# Fitting a minibinder to a pentapeptide MXKDX repeat protein

The surface this binder covers is a largely helical patch where methionines lie beside acidic side chains. It belongs to a bacterial pentapeptide MXKDX repeat protein, which the 70-residue minibinder meets with its first and third helices.

Target sequence: MKFSLAFAALTLLAAPTLAEDMKMDATTMTCADLMKMDMTGMMDAGMAMKGAMKDDAKTTAMTDEEVTKAAEEACKMHPEGTVMDAMKM

Starting binder: SSPKEKVREFYERNLPKLRRLGRKAGKPDEVREFEREFEERLDNAEDDRDSVFSLMFLFQRIIRKLRALA

Predicted complex (target, then binder):
Amino acid sequence: MKFSLAFAALTLLAAPTLAEDMKMDATTMTCADLMKMDMTGMMDAGMAMKGAMKDDAKTTAMTDEEVTKAAEEACKMHPEGTVMDAMKM
Amino acid sequence: SSPKEKVREFYERNLPKLRRLGRKAGKPDEVREFEREFEERLDNAEDDRDSVFSLMFLFQRIIRKLRALA
């Protein structure tokens, strides 16, 4: 039965492979790192930020693109910390 | 390279995946319509980041939709 959990490991391989291509840690991402990103990276960051902030009613009402734009603007105003902290000010 | 060239490269690199997902989801006509709209908007856009960035989100949205259906 532990090797039937190998299907759970197969699920992890499938999910982490796809998730690893899009995996970002939105809680620790710094504004310095965000502002260095190209368009693809910034899009992926905004999608990760929206996912990490699903309990925030304002962010939940926003599209991925709106969250990305808000994150960039917040980091311009508060460049010295995490994106998440900048967006909450 | 310019913002439009970068989006075109992103599009061309990922277009085979989009087409495959469309077939798997039973939505090949939706993908063909998306291709026409995307290419028209990209061709007509000004060559700056703010004018083209939205197209990348549009592309990701149809990918996510088709993955959910496939």

All structures and binding outcomes here are computed predictions, not measurements. Each variant makes one substitution in the current lead, the best design so far.

## 1. Ile63 to Lys

Q: Binder Ile63, in helix 3, has no steady target contact. Would the Lys variant bind less well than the starting design?

A: No, it is predicted to bind far better and becomes the current lead. Lys63 makes no steady contact either, so contacts do not explain the gain.

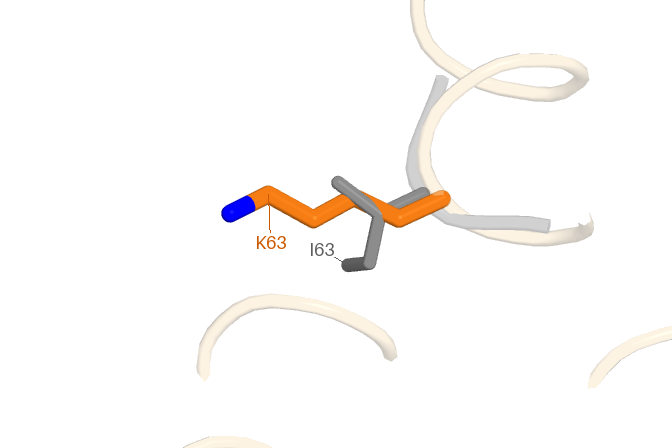
Ile63 to Lys, with the old side chain gray and the new orange; target residues, blue in close-ups, are too distant to appear here. Each close-up shows one of several predicted models, with close polar atoms joined by dashes; only those that persist from model to model count as bonds in the text.

## 2. Arg49 to Glu

Q: Binder Arg49, in helix 3, rests against target Met39 and forms a salt bridge with target Glu72. Does Glu here sacrifice binding strength?

A: Yes, predicted strength falls sharply, and the complex cannot be modelled reliably. A negative charge probably replaces attraction to Glu72 with repulsion.

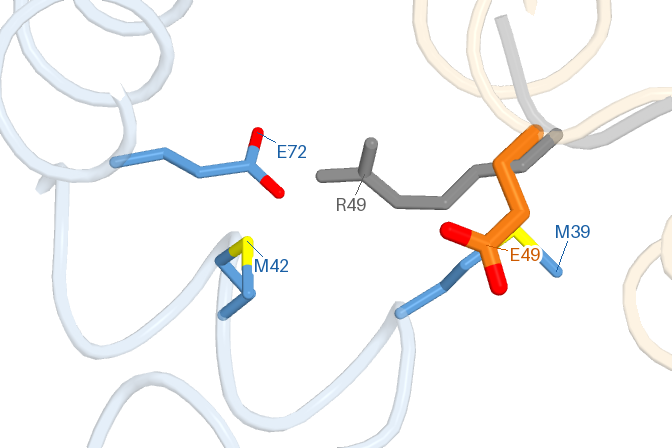
Arg49 to Glu, overlaid on the earlier pose beside target Met39, Met42 and Glu72.

## 3. Phe53 to Tyr

Q: Binder Phe53, in helix 3, nestles among target Met39, Met42, Met43 and Thr68. Where does the Tyr variant stand against the current lead?

A: Far behind in predicted binding, with no dependable placement. The added hydroxyl may be costly to bury among mostly nonpolar neighbours.

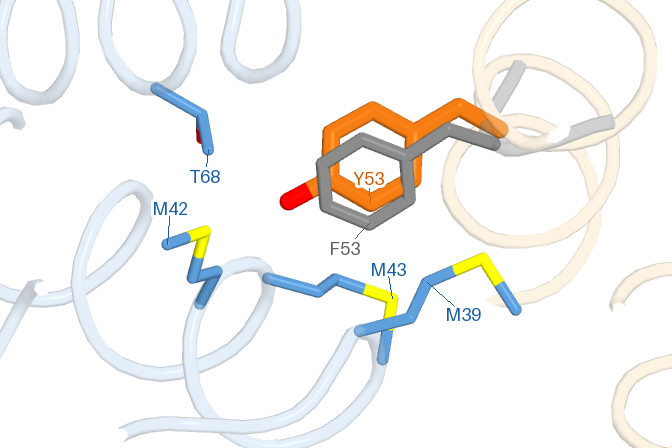
Phe53 to Tyr, with target Met39, Met42, Met43 and Thr68.

## 4. Arg49 to Tyr

Q: Binder Arg49 touches target Met39 and pairs with target Glu72. Can Tyr be regarded as beneficial here?

A: No, it is predicted to be severely detrimental, leaving the binder's position uncertain. Tyr cannot form the salt bridge, and its rigid ring may fit poorly.

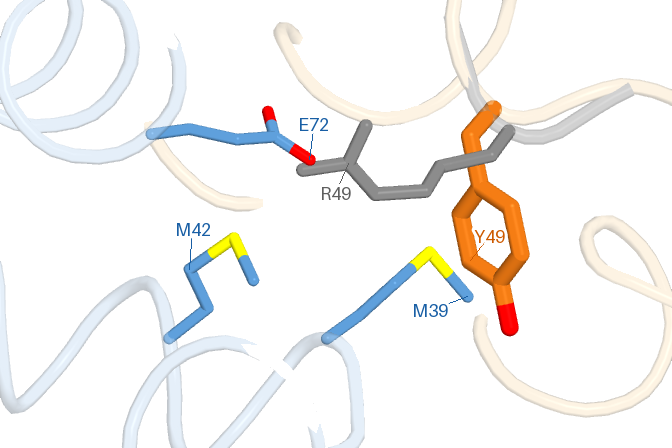
Arg49 to Tyr, overlaid on the earlier pose beside target Met39, Met42 and Glu72.

## 5. Phe53 to Trp

Q: Binder Phe53 contacts the target's Met39, Met42, Met43 and Thr68. How does Trp affect recognition?

A: Predicted recognition suffers. Trp53 trades Met43 for target Lys69, and binder Val7 loses touch with Met39. The larger ring seems to shift the fit.

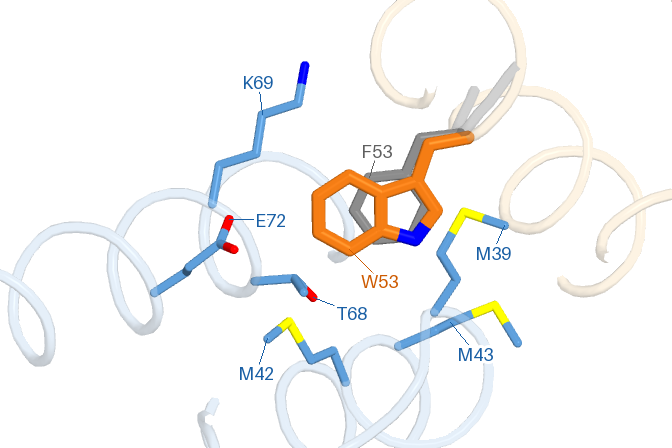
Phe53 to Trp, with the old binder overlaid on the new pose near target Met39, Met43 and Lys69.

## 6. Pro3 to Lys

Q: Binder Pro3, early in helix 1, only grazes target Met39. Is binding lost with Lys?

A: Yes, predicted binding declines steeply, and no trustworthy arrangement emerges. So faint a contact hardly explains this; proline's rigidity may help shape the start of the helix.

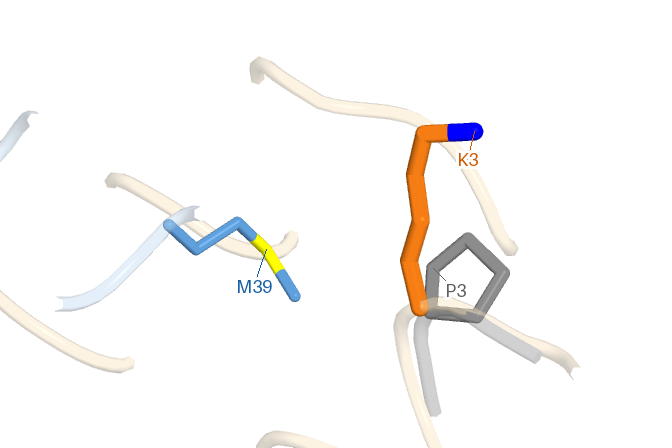
Pro3 to Lys, overlaid on the earlier pose beside target Met39.

## 7. Phe57 to Val

Q: Binder Phe57, in helix 3, lies across target Met43, Asp64, Glu65 and Thr68. Would the Val variant bind less well than the current lead?

A: Yes, far less well in the prediction, with no clear docking position. Short, branched Val probably cannot span the surface the ring covers.

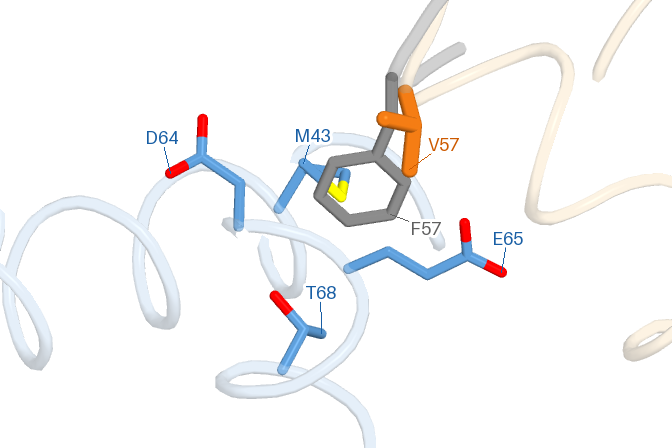
Phe57 to Val, with target Met43, Asp64, Glu65 and Thr68.

## 8. Gln60 to Ile

Q: Binder Gln60, in helix 3, leans on target Met43 and Met47. Does Ile sacrifice binding strength?

A: Yes, computed strength drops greatly, and the interface becomes uncertain. Although Ile is more hydrophobic, these methionines may be better served by the reach and flexibility of Gln.

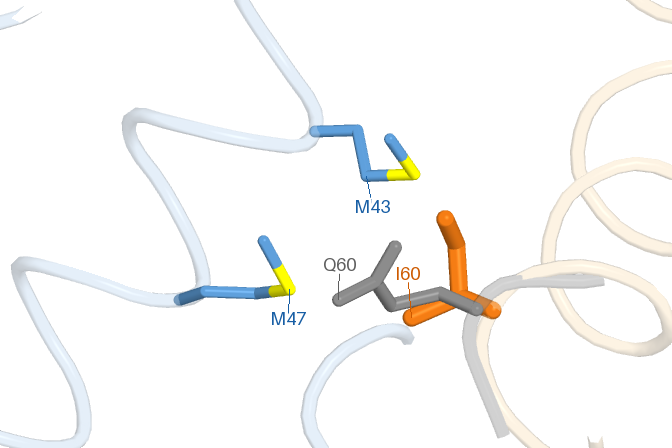
Gln60 to Ile, overlaid on the earlier pose beside target Met43 and Met47.

## 9. Arg64 to Lys

Q: Binder Arg64, in helix 3, forms a salt bridge with target Asp64. Where does the Lys variant stand?

A: Ahead in predicted binding, so Lys64 joins Lys63 in the current lead. The salt bridge persists. The more compact charged group may fit better, though the contacts show no difference.

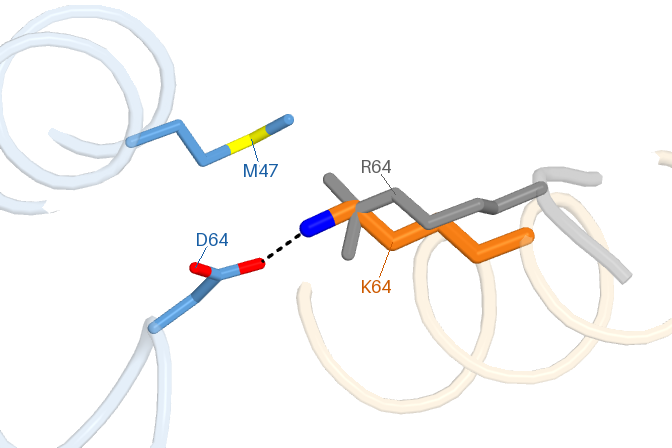
Arg64 to Lys, with target Met47 and Asp64.

## 10. Phe53 to Leu

Q: Binder Phe53 still sits against target Met39, Met42, Met43 and Thr68. Is Leu beneficial for engaging them?

A: No, it is modelled as highly detrimental, and the binder cannot be placed with confidence. Leu is nonpolar but probably lacks the breadth to fill this site.

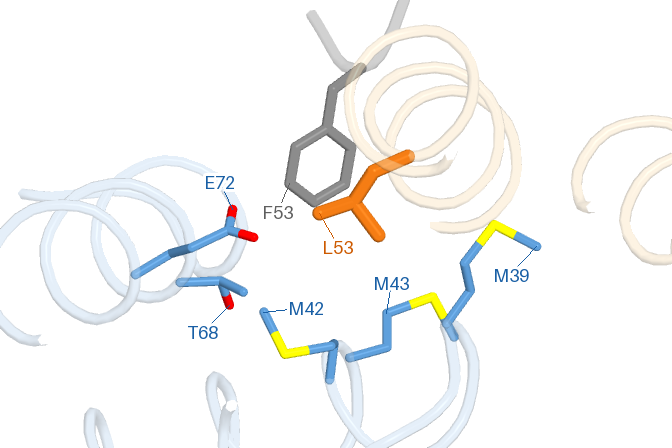
Phe53 to Leu, with target Met39, Met42, Met43 and Thr68.

## 11. Phe57 to Tyr

Q: Binder Phe57 covers target Met43, Asp64, Glu65 and Thr68. What does Tyr do to recognition?

A: Predicted recognition suffers badly, with no reliable structure for the complex. Since the ring is retained, the extra hydroxyl is the likely problem, perhaps through crowding.

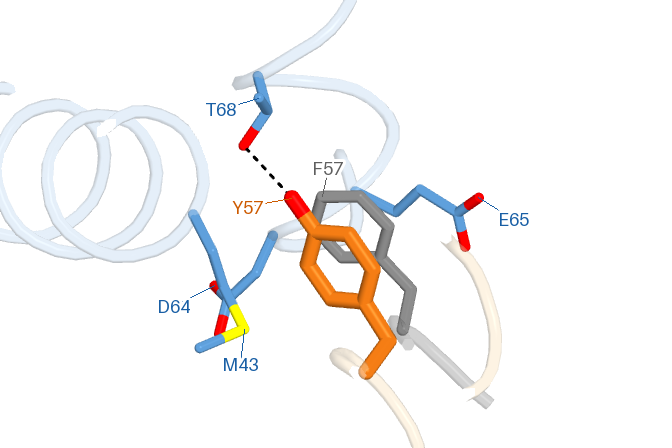
Phe57 to Tyr, with target Met43, Asp64, Glu65 and Thr68.

## 12. Phe53 to Asp

Q: Binder Phe53 meets three target methionines and target Thr68. Is binding lost with Asp?

A: Yes, predicted binding declines drastically, leaving the geometry unresolved. Asp likely gives up the ring's packing while pushing a charge into a greasy site.

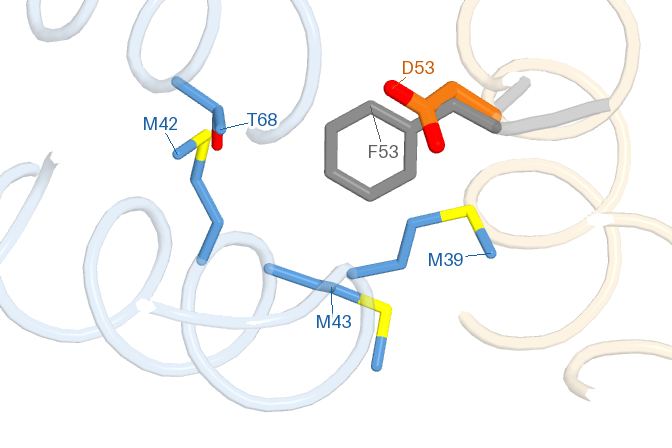
Phe53 to Asp, overlaid on the earlier pose beside target Met39, Met42, Met43 and Thr68.

## 13. Val7 to Ile

Q: Binder Val7, in helix 1, touches target Met39. Would the Ile variant bind less well?

A: Yes, it is expected to bind much less well, and its placement is doubtful. Even one extra carbon may crowd Met39 or the binder's own helices.

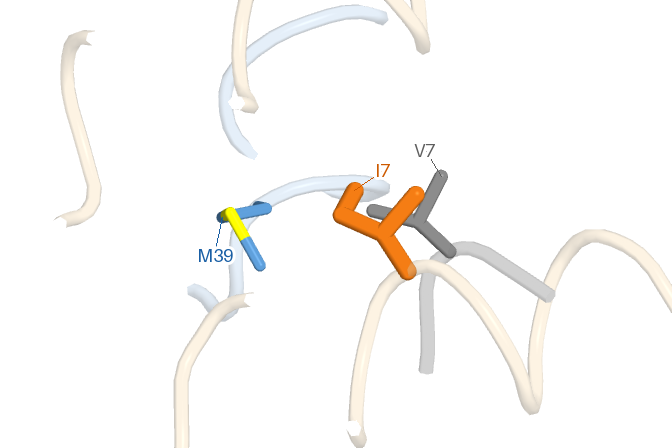
Val7 to Ile, with target Met39.

## 14. Lys6 to Gln

Q: Binder Lys6, in helix 1, lies against target Met39. Does Gln sacrifice binding strength?

A: No, predicted strength improves, and the current lead now carries Gln6, Lys63 and Lys64. Gln6 keeps the packing and adds a hydrogen bond to the Met39 backbone. That bond plausibly outweighs the Met39 contacts that binder Val7 and Val52 lose.

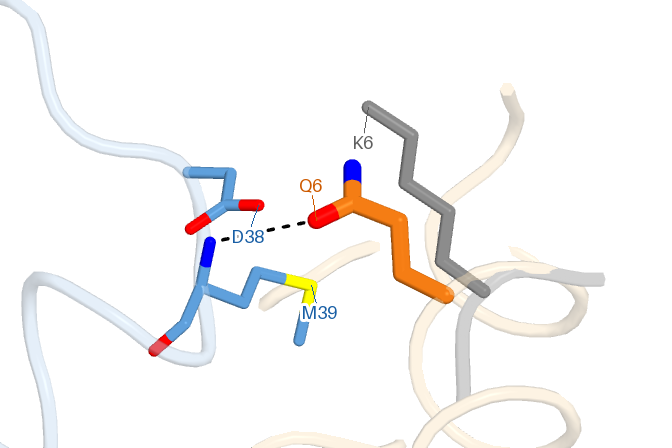
Lys6 to Gln, with target Asp38 and Met39.

## 15. Arg49 to Ser

Q: Binder Arg49 still touches target Met39 and bridges to target Glu72. Where does the Ser variant stand?

A: Behind the current lead in predicted binding. Ser49 only brushes Met39 and forms no salt bridge, suggesting that length and charge both help.

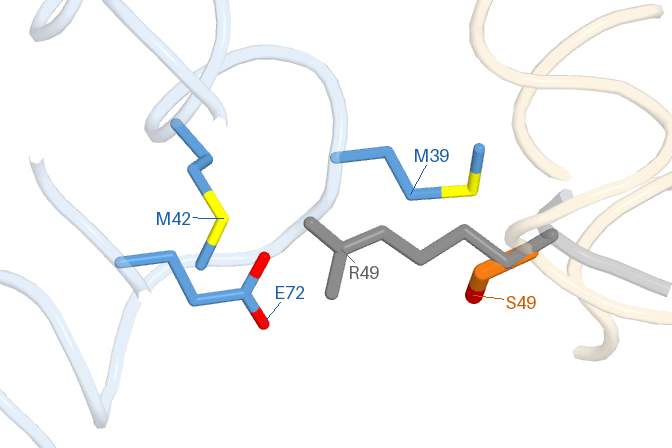
Arg49 to Ser, with target Met39, Met42 and Glu72.

## 16. Gln6 to Met

Q: Binder Gln6 rests on target Met39 and hydrogen-bonds to its backbone. Can Met be considered beneficial here?

A: No, it is predicted to be detrimental. Met6 retains the packing without the hydrogen bond, which supports the idea that the amide gives Gln its advantage.

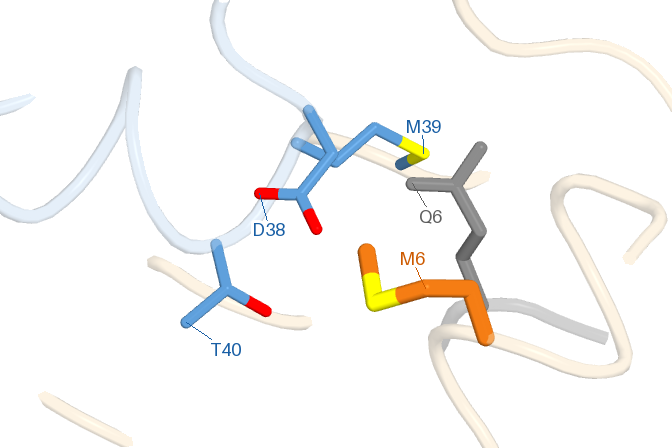
Gln6 to Met, with target Asp38, Met39 and Thr40.

## 17. Arg49 to His

Q: Binder Arg49 reaches both Met39 and Glu72 on the target. How does His affect recognition?

A: Modelled recognition suffers. His49 stays against Met39, and binder Val7 regains contact there, but the salt bridge disappears. Packing alone apparently cannot replace it.

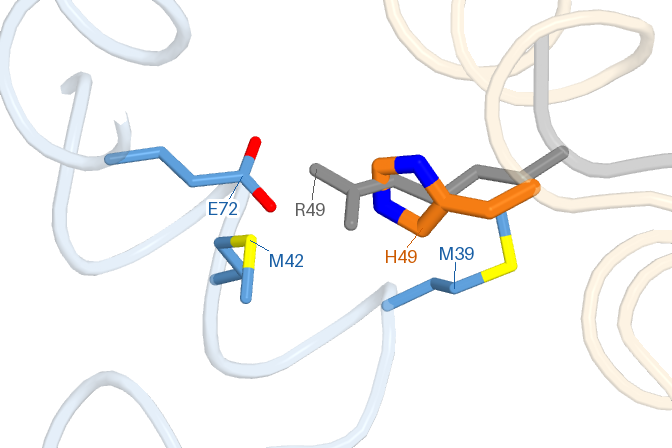
Arg49 to His, with target Met39, Met42 and Glu72.

## 18. Phe57 to Met

Q: Binder Phe57 spans target Met43, Asp64, Glu65 and Thr68. Is binding lost with Met?

A: Yes, computed binding declines heavily, and no convincing complex emerges. A flexible nonpolar chain seems a poor stand-in for a flat ring.

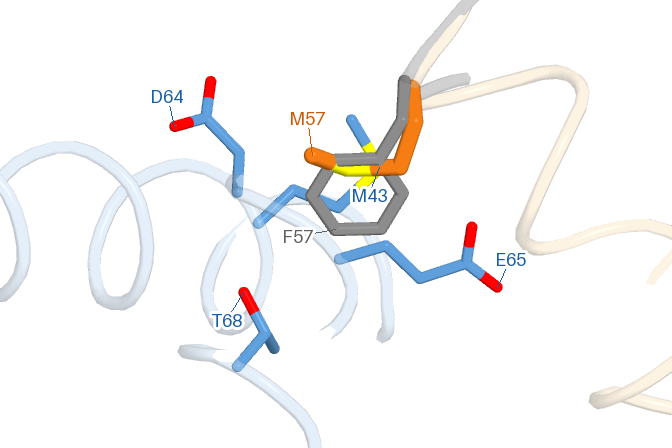
Phe57 to Met, with target Met43, Asp64, Glu65 and Thr68.

## 19. Phe53 to Leu, alongside Gln6

Q: Binder Phe53 contacts target Met39, Met42, Met43 and Thr68. With Gln6 now in the binder, would the Leu variant bind less well than the current lead?

A: Yes, predicted binding is weaker, though the drop is smaller than before. Leu53 misses Met43, and binder Ser54 loses its hydrogen bond to target Glu65. Binder Gln6 and Val7 gain contacts with target Asp38 and Met39 respectively, and binder Arg49 hydrogen-bonds to the target's Met37 backbone, but these apparently do not compensate.

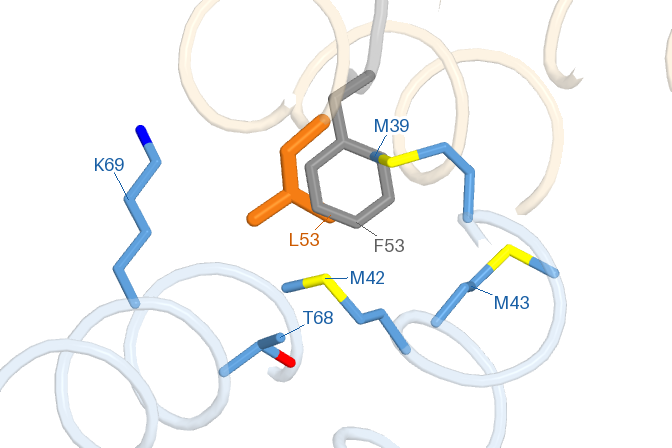
Phe53 to Leu, with target Met39, Met42, Met43, Thr68 and Lys69.

## What this target wants

The best design combines Lys6 to Gln, Ile63 to Lys and Arg64 to Lys. It is predicted to bind far better than the start, with a confidently modelled interface.

Final binder: SSPKEQVREFYERNLPKLRRLGRKAGKPDEVREFEREFEERLDNAEDDRDSVFSLMFLFQRIKKKLRALA

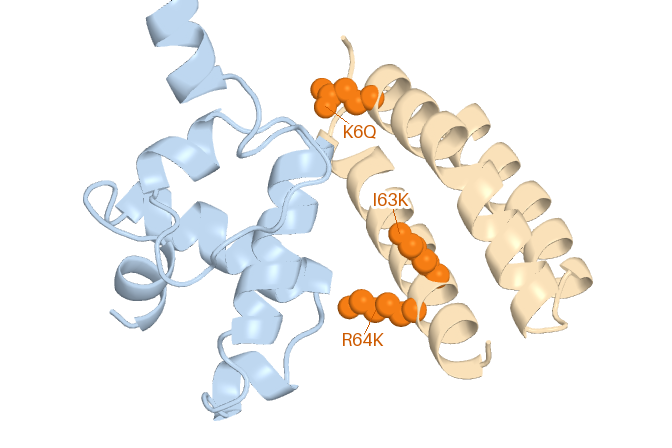
The final complex, with the target pale blue, the binder pale orange and the substituted side chains as orange spheres.

The predictions favor a nonpolar centre, with binder Phe53 and Phe57 covering the target's methionine patch and Thr68. Binder Phe10 and Met56 add packing and Ser54 hydrogen-bonds to target Glu65, although no variant tests these three.

Around that centre, they favor long polar side chains on the binder: Gln6 for the target's Met39 backbone, Gln60 against its Met43 and Met47, and positive Arg49 and Lys64 opposite its Glu72 and Asp64. Lys is also strongly preferred over Ile at binder position 63, despite making no steady target contact.

They argue against shrinking, enlarging or adding polarity to either central phenylalanine, and against removing the positive charge at binder position 49. Ile at binder positions 7 or 60 and Lys in place of Pro3 are likewise strongly disfavored.